# Minibinder design against the HU family DNA-binding protein of Dolichospermum circinale

The binder covered a broad surface of this HU family protein: a hydrophobic face built from helices and strands, an adjoining stretch of strands rich in lysine and arginine, and a long loop carrying acidic residues.

Target sequence: MNPKLIQYIQSSTGFQENTIKLVLESFKNYVHLQLAQKYVLPLKQFGVFSTKYVKPREGRNPRTGEALSIPGRYRPYFRFTGDFTISDEPLEGDSGVLAETSSKEWLVKLGQENKIISQDHLLNYSVSPKTPVWTETSGWVLAGEIEELEHLFP

Starting binder, 68 residues: GAAAAALLAALSRNALLAIMMAVLAELMEDFFGDDDDDEDEEDRRNRRQMERVLRNFDRYLDRALRRQ

Modelled complex:
């Protein structure tokens, strides 16, 4: 495991080194298990882990020259999204690095209060398609009109 | 209010990106390290992009750790 990566994550999150190692191994194992089942694992604004089918083909044993049939198989595959790039700026102001987090948080207007609520918990706070949610591009917008939140509403 | 929410999202994105890049770097050795026989030209272009991005990320880490 790269010590520079561990040091960066530790300074960025405040997590202990053992916790960071455990999280990294767990994510690696999760990806490995998903791909072993041939699932597609999209990580929005980062990339997509998937499998690629390699068609059956005819070949030769390179040591013996014997003809053999090579059966179709799946192999692991990863692809970055679009124009993915790495920012030259360090931690502060680093907006050139693209990732989506499962901890995405939303600024939501609930009556007279504005609250920051994680996406996993929006329905726990009775957020509906008509609840205003803050966006940087358009200001307050109804939650039902936000593509990222459409899956929460029938 | 709204600026604080945007900064929190940016910080969370940076931390998750570092975790995702660390996982990708480890998986590159496990998934792609030894098997070139099944790659077509598009796969080779994709592998070169991944190698370039990981190299640039390593340089980013060097700069970020020096500025601490």

The binder's second and third helices supplied most of the starting interface, joined by an acidic loop. All structures and effects on binding described here were computed, and none was measured. A script chose the substitutions. Each candidate was built on the baseline, the best design up to that point, and its substitutions were carried forward only if it outranked that baseline.

## The hydrophobic face and the first helix

With Ile19Phe/Asn46Val/Val53Leu/Arg63His, predicted binding came out weaker than for the baseline. In the second helix, Phe19 kept contact with target Ile9 and Leu24 and added Val23 and Phe27. In the third, Leu53 met the same target residues as valine had. Val46 rested against target Arg79 but gave up a hydrogen bond to the Phe78 backbone, while His63 traded a salt bridge and hydrogen bond with target Asp88 for contact with Gly93. The polar losses may have outweighed the added packing, though no substitution could be singled out.

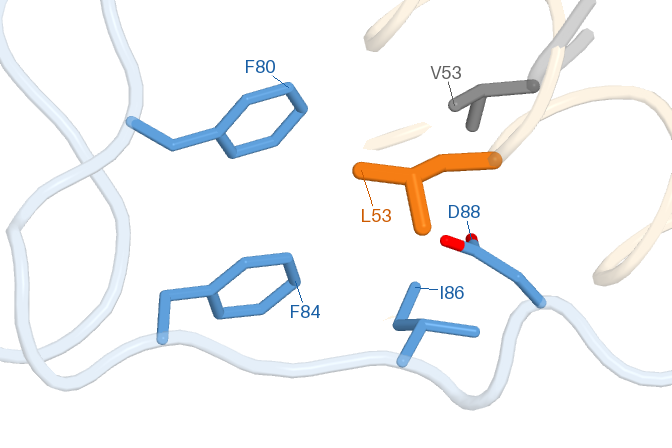
Val53Leu near target Phe80, Phe84, Ile86 and Asp88, with the old side chain gray, the new one orange and target residues blue. Throughout, dashed lines are the polar contacts of just the one model drawn; only those that persist from model to model count as bonds in the text.

In the presence of Met21Ser, modelled binding appeared diminished. Met21, in the second helix, had lain against target Phe46, whereas the serine could not be placed with confidence. A small polar group is probably a poor substitute for a long nonpolar chain beside an aromatic ring.

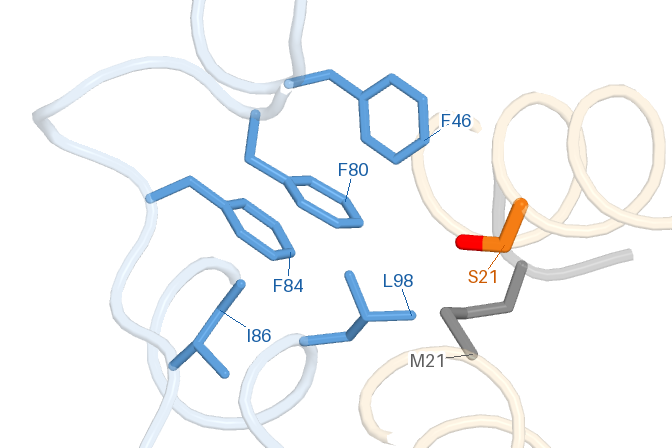
Met21Ser with target Phe46, Phe80, Phe84, Ile86 and Leu98.

Under Ala6Leu, predicted affinity held steady, and the baseline was retained. Neither side chain at this first-helix position engaged the target consistently, so the extra hydrophobic bulk apparently had nothing to bury against.

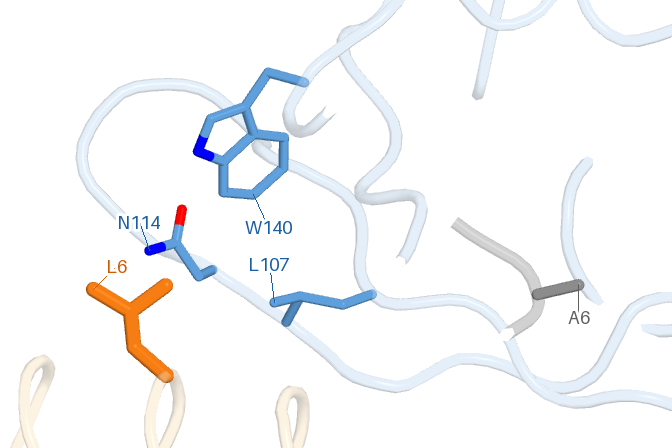
Ala6Leu, with the old binder superimposed on the new pose and target Leu107, Asn114 and Trp140 drawn.

## The end of the second helix

With Asp30Asn, computed binding came out about equal to the baseline. Asp30 had only grazed target Lys28, and the asparagine found no stable partner. Removing the charge at this side-chain length seemed to matter little.

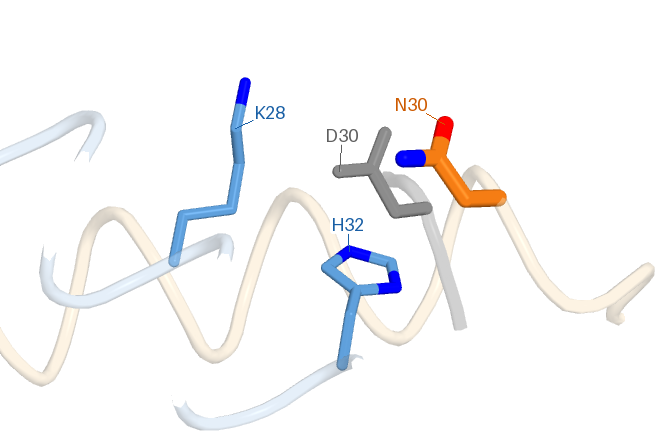
Asp30Asn beside target Lys28 and His32.

In the presence of Asp30Glu, predicted binding appeared enhanced, and this candidate became the baseline. In place of the marginal contact with target Lys28, Glu30 formed a hydrogen bond to His32. Elsewhere, binder Met21 gained contact with target Phe80. Since the equally short aspartate and asparagine had performed alike, the likely advantage was reach: one more methylene could bring the carboxylate to the histidine.

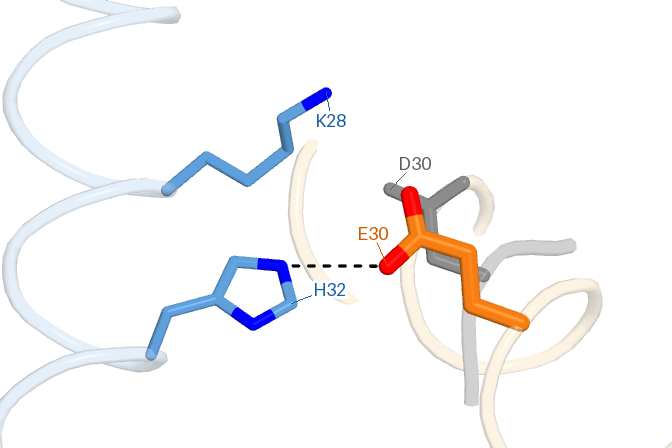
Asp30Glu beside target Lys28 and His32.

## The acidic loop and the third helix

Under Asp35Asn, modelled affinity was essentially unchanged, and the substitution was not kept. This loop aspartate had brushed target Arg73, and the asparagine was similarly peripheral to Arg57, Arg73 and Arg75. A charge that formed no salt bridge was apparently dispensable, even near several arginines.

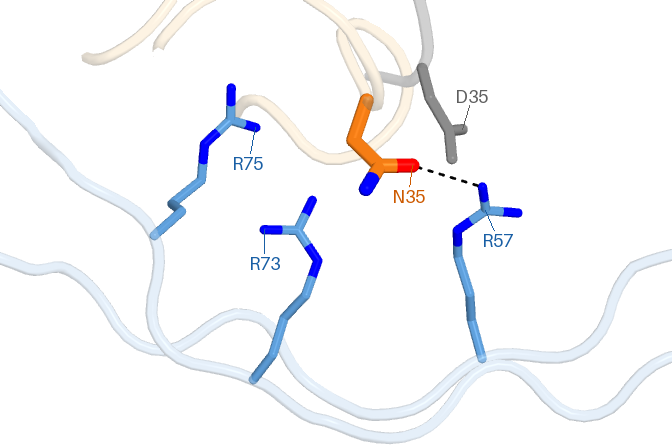
Asp35Asn near target Arg57, Arg73 and Arg75.

With Gln49Glu, binding was predicted to be weaker than for the baseline. Gln49, in the third helix, had rested on target Phe80, a contact that glutamate nearly lost. The two have similar shapes, but a carboxylate is harder to strip of water and probably suited the aromatic surface less well.

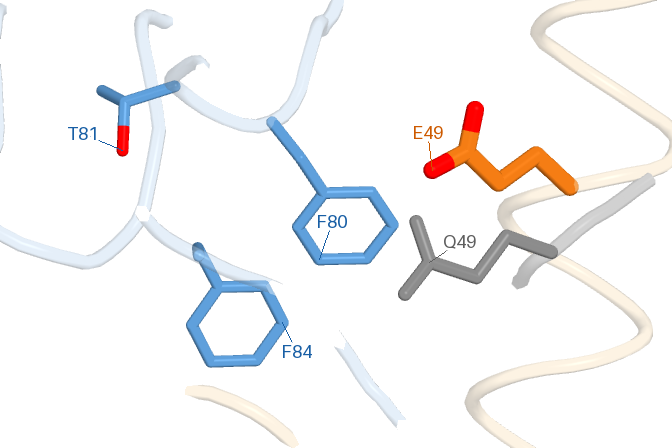
Gln49Glu with target Phe80, Thr81 and Phe84.

In the presence of Arg67Lys, computed binding appeared unaffected, so arginine stayed. At the end of the third helix, Arg67 had leaned on target Pro90, while lysine made only glancing contact with Pro90 and Glu92. This edge position seemed to tolerate either long, positive side chain.

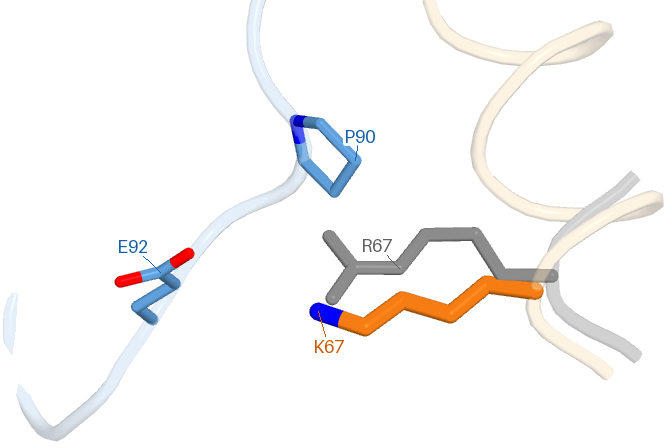
Arg67Lys near target Pro90 and Glu92.

Under Asp43Val, predicted affinity went down. Early in the third helix, Asp43 had formed a salt bridge with target Lys52 and a hydrogen bond to Tyr77. Valine touched both residues but could supply neither interaction, which suggested that this site needed polar partners more than nonpolar packing.

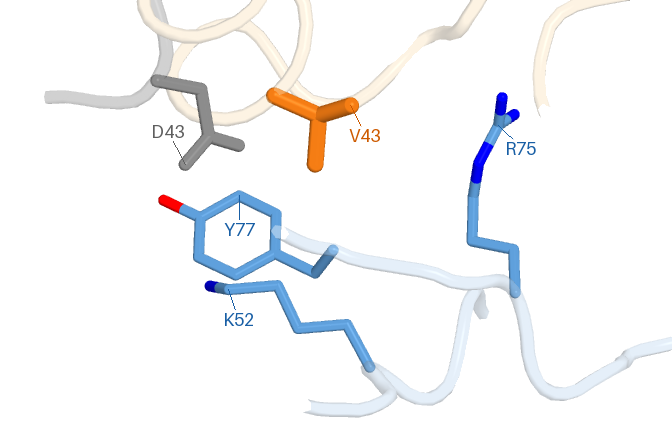
Asp43Val with target Lys52, Arg75 and Tyr77.

## The middle of the second helix

With Met20Leu, modelled binding fell below that of the baseline. Met20 had fitted among target Phe27, Leu43 and Phe46. Leucine kept the phenylalanines but lost Leu43, and the neighboring binder Met21 lost contact with target Phe80 and Phe84. The length and flexibility of methionine probably filled this pocket better than a branched chain could.

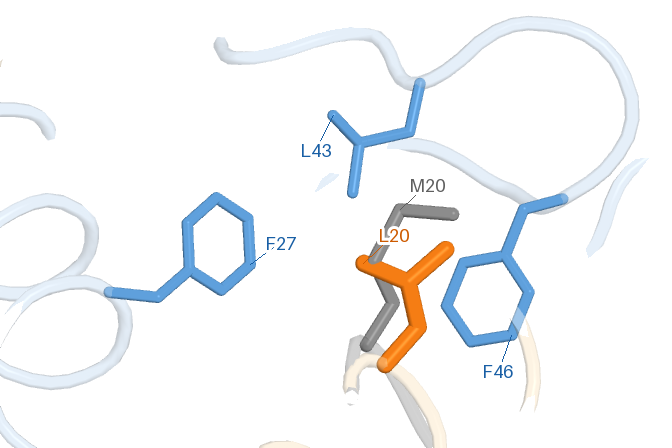
Met20Leu among target Phe27, Leu43 and Phe46.

In the presence of Glu26Arg, predicted binding appeared diminished. Glu26 had formed a salt bridge with target Lys28, despite lying close to the like-charged Glu25. Arginine removed that conflict but put a positive charge against Lys28. Of the two target neighbors, the lysine seemed to decide which charge was preferred.

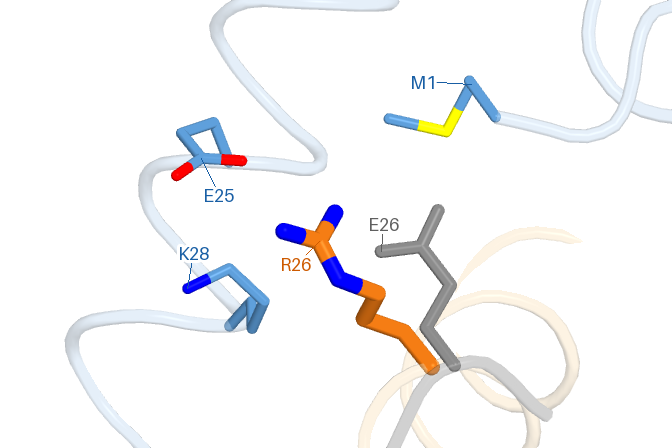
Glu26Arg near target Met1, Glu25 and Lys28.

Under Ala22Ile, computed affinity dropped. Ala22 had sat against target Leu5, and isoleucine kept that contact while adding Leu24. The added contact did not explain the decline. A bulky, β-branched residue may have shifted a closely seated helix, consistent with binder Tyr60 losing contact with target Leu98.

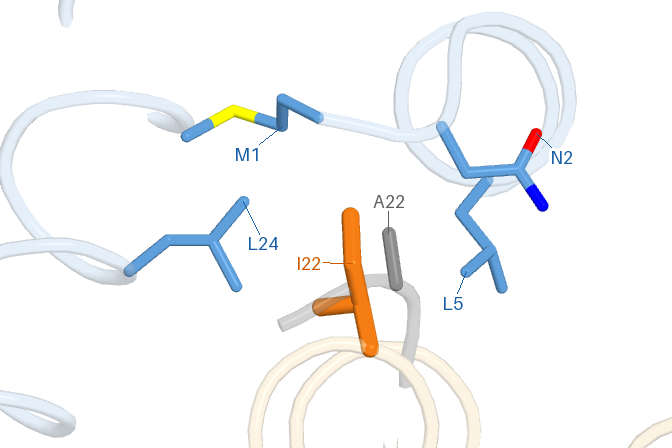
Ala22Ile with target Met1, Asn2, Leu5 and Leu24.

## Charged and polar positions along the loop and third helix

With Asp40Glu, predicted binding came out weaker than for the baseline. Asp40, in the loop, had made slight contact with target Lys52, and glutamate made no consistent contact. So small a local change left the result largely unexplained.

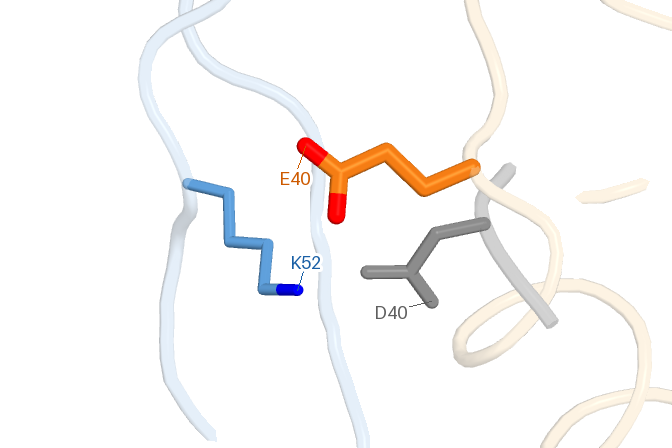
Asp40Glu near target Lys52.

In the presence of Asn56Asp, modelled binding appeared reduced. Asn56, midway along the third helix, had lain against target Ile86, and aspartate lost that contact. A negative charge was plausibly unwelcome beside a hydrophobic residue and near the target's acidic Asp88.

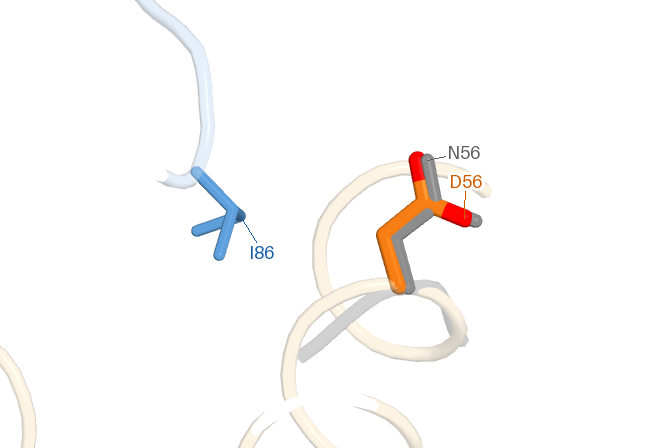
Asn56Asp, with the old binder overlaid on the new pose and target Ile86 drawn.

Under Glu42Lys, predicted affinity went down. Glu42, near the start of the third helix, had formed a salt bridge with target Arg79, while lysine found no lasting partner. The reversal probably exchanged attraction to the basic strands for repulsion.

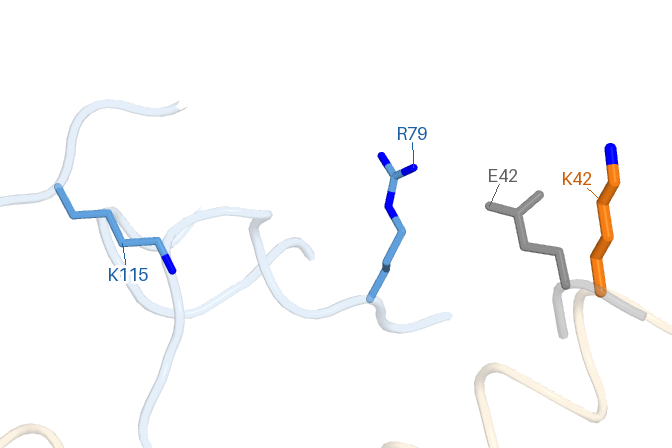
Glu42Lys with target Arg79 and Lys115.

With Arg63Glu, computed binding was weaker than for the baseline. Arg63, late in the third helix, had hydrogen-bonded to the backbone of target Ser87 and Asp88 and lain against Asp88 and Pro90. Glutamate kept none of this. It cannot donate hydrogen bonds to backbone carbonyls, and its charge was probably a poor match for this acidic target loop.

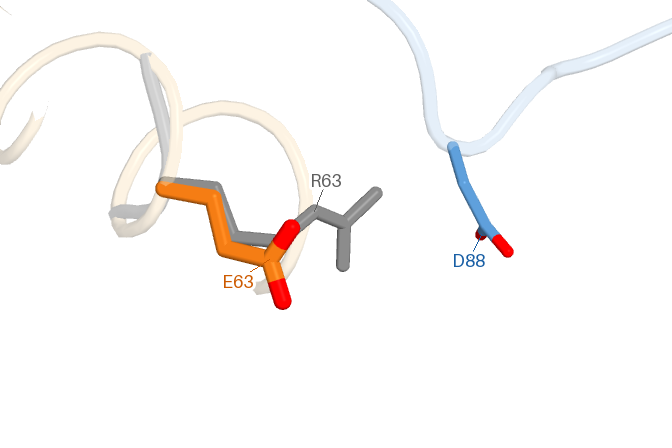
Arg63Glu, with the old binder superimposed on the new pose and target Asp88 drawn.

In the presence of Gly33Pro/Asp37Glu/Asp38Glu/Asn56Arg, predicted binding appeared enhanced, and all four substitutions entered the baseline. In the binder loop, Pro33 settled against target Arg75, where glycine had made no steady contact. Glu37 replaced a faint contact with target Arg57 by packing against Val54 and forming a salt bridge with Arg73. Glu38 lost the aspartate's contacts with Val54 and Arg57. In the third helix, Arg56 exchanged contact with target Ile86 for a salt bridge with Asp88.

That bridge fitted the earlier result with aspartate at position 56, and proline may have stiffened the loop, but the gain could be credited only to the set. A hydrogen bond from binder Asn14 to the target Gly96 backbone disappeared here, as it had in many weaker candidates, so its loss was a poor guide to outcome.

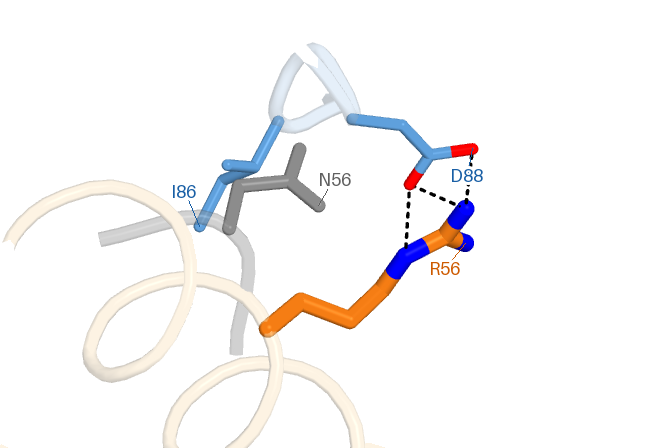
Asn56Arg beside target Ile86 and Asp88.

## The aromatic surface and the target's first helix

Under Met20Arg/Phe31Gln/Asn46Asp/Val53Pro, predicted affinity fell sharply. Arg20 kept contact with target Phe46 and hydrogen-bonded to the Lys44 backbone, but lost Phe27 and Leu43. At the end of the second helix, Gln31 gave up the phenylalanine's packing against target Phe49 and Phe78, gaining a hydrogen bond to the Phe78 backbone. Asp46 switched its hydrogen bond from that backbone to target Tyr77. Pro53 still met target Phe80 and Phe84, although proline tends to disrupt a helix. Polar groups in hydrophobic sites and a strained third helix were both plausible causes, and their effects could not be separated.

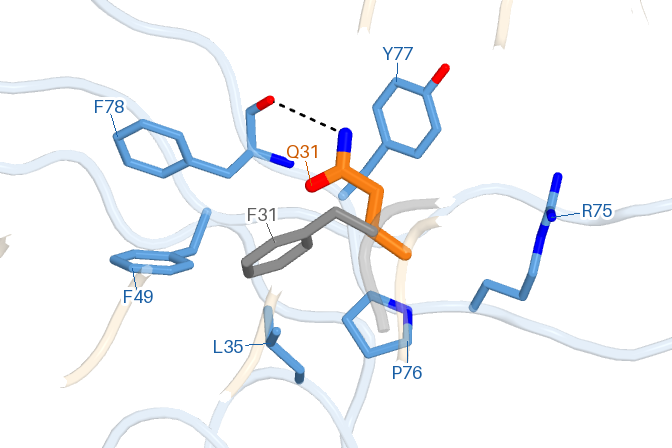
Phe31Gln with target Leu35, Phe49, Arg75, Pro76, Tyr77 and Phe78.

With Ala15Glu, modelled binding came out stronger than for the baseline, and the substitution was kept. Ala15, near the start of the second helix, had only skimmed target Ser12 and Thr13. Glutamate lay along Tyr8 and Ile9 and hydrogen-bonded to Ser12. It probably suited this boundary because its nonpolar stem could cover hydrophobic surface while its tip found a hydroxyl group.

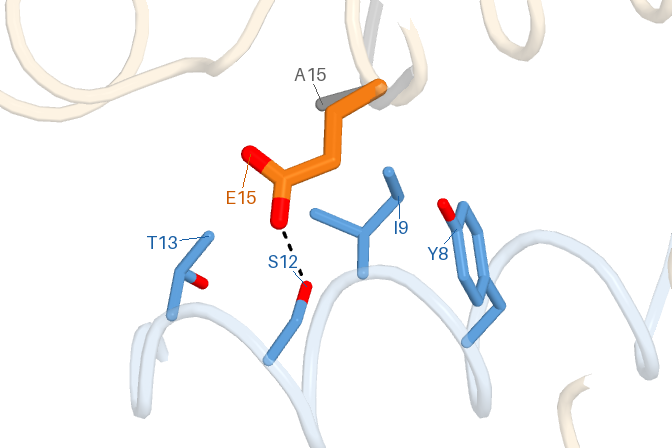
Ala15Glu with target Tyr8, Ile9, Ser12 and Thr13.

## The interface as a whole

This last candidate was the best overall. It carried Ala15Glu/Asp30Glu/Gly33Pro/Asp37Glu/Asp38Glu/Asn56Arg and was predicted to bind far better than the starting design, with a confidently modelled interface.

Final binder: GAAAAALLAALSRNELLAIMMAVLAELMEEFFPDDDEEEDEEDRRNRRQMERVLRRFDRYLDRALRRQ

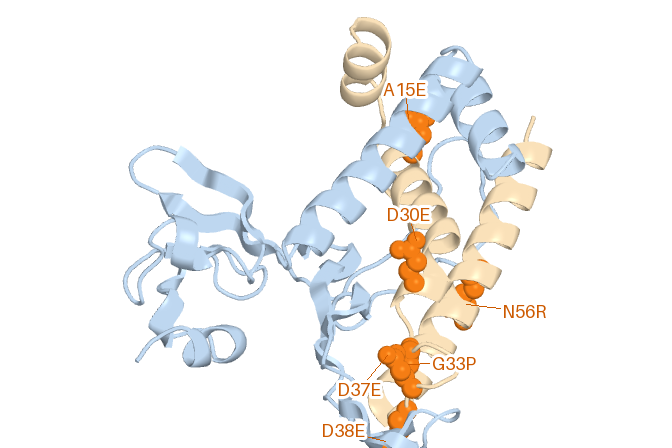
The final complex, with the target pale blue, the binder pale orange and side chains that differ from the start shown as orange spheres.

The predictions favored a hydrophobic center with closely fitted side chains. That meant methionine at binder positions 20 and 21, against target Phe27, Leu43, Phe46, Phe84 and Ile86, a small residue at 22, and neutral glutamine at 49 over target Phe80. Binder Phe31 and Val53 also covered aromatic surface, but were changed only in combinations. Binder Leu24, Met50, Tyr60 and Leu61 contributed packing that was never tested by substitution.

Around that center, the predictions favored polar side chains that reached a specific partner. Binder Glu15 and Glu30, the gains isolated by single substitutions, hydrogen-bonded to target Ser12 and His32. Acids were preferred at binder position 26, facing target Lys28, and at 42 and 43, facing the basic strands. The target loop around Asp88 favored arginine at binder position 63 and probably at 56.

The changes to avoid, as predicted, were reversing these charges, replacing Asp43 with valine, placing acids at 49 or 56, shortening either central methionine, and adding bulk at 22. Extra length or hydrophobicity alone was not enough: the longer side chains favored in single substitutions were those that found a hydrogen-bonding partner on the target.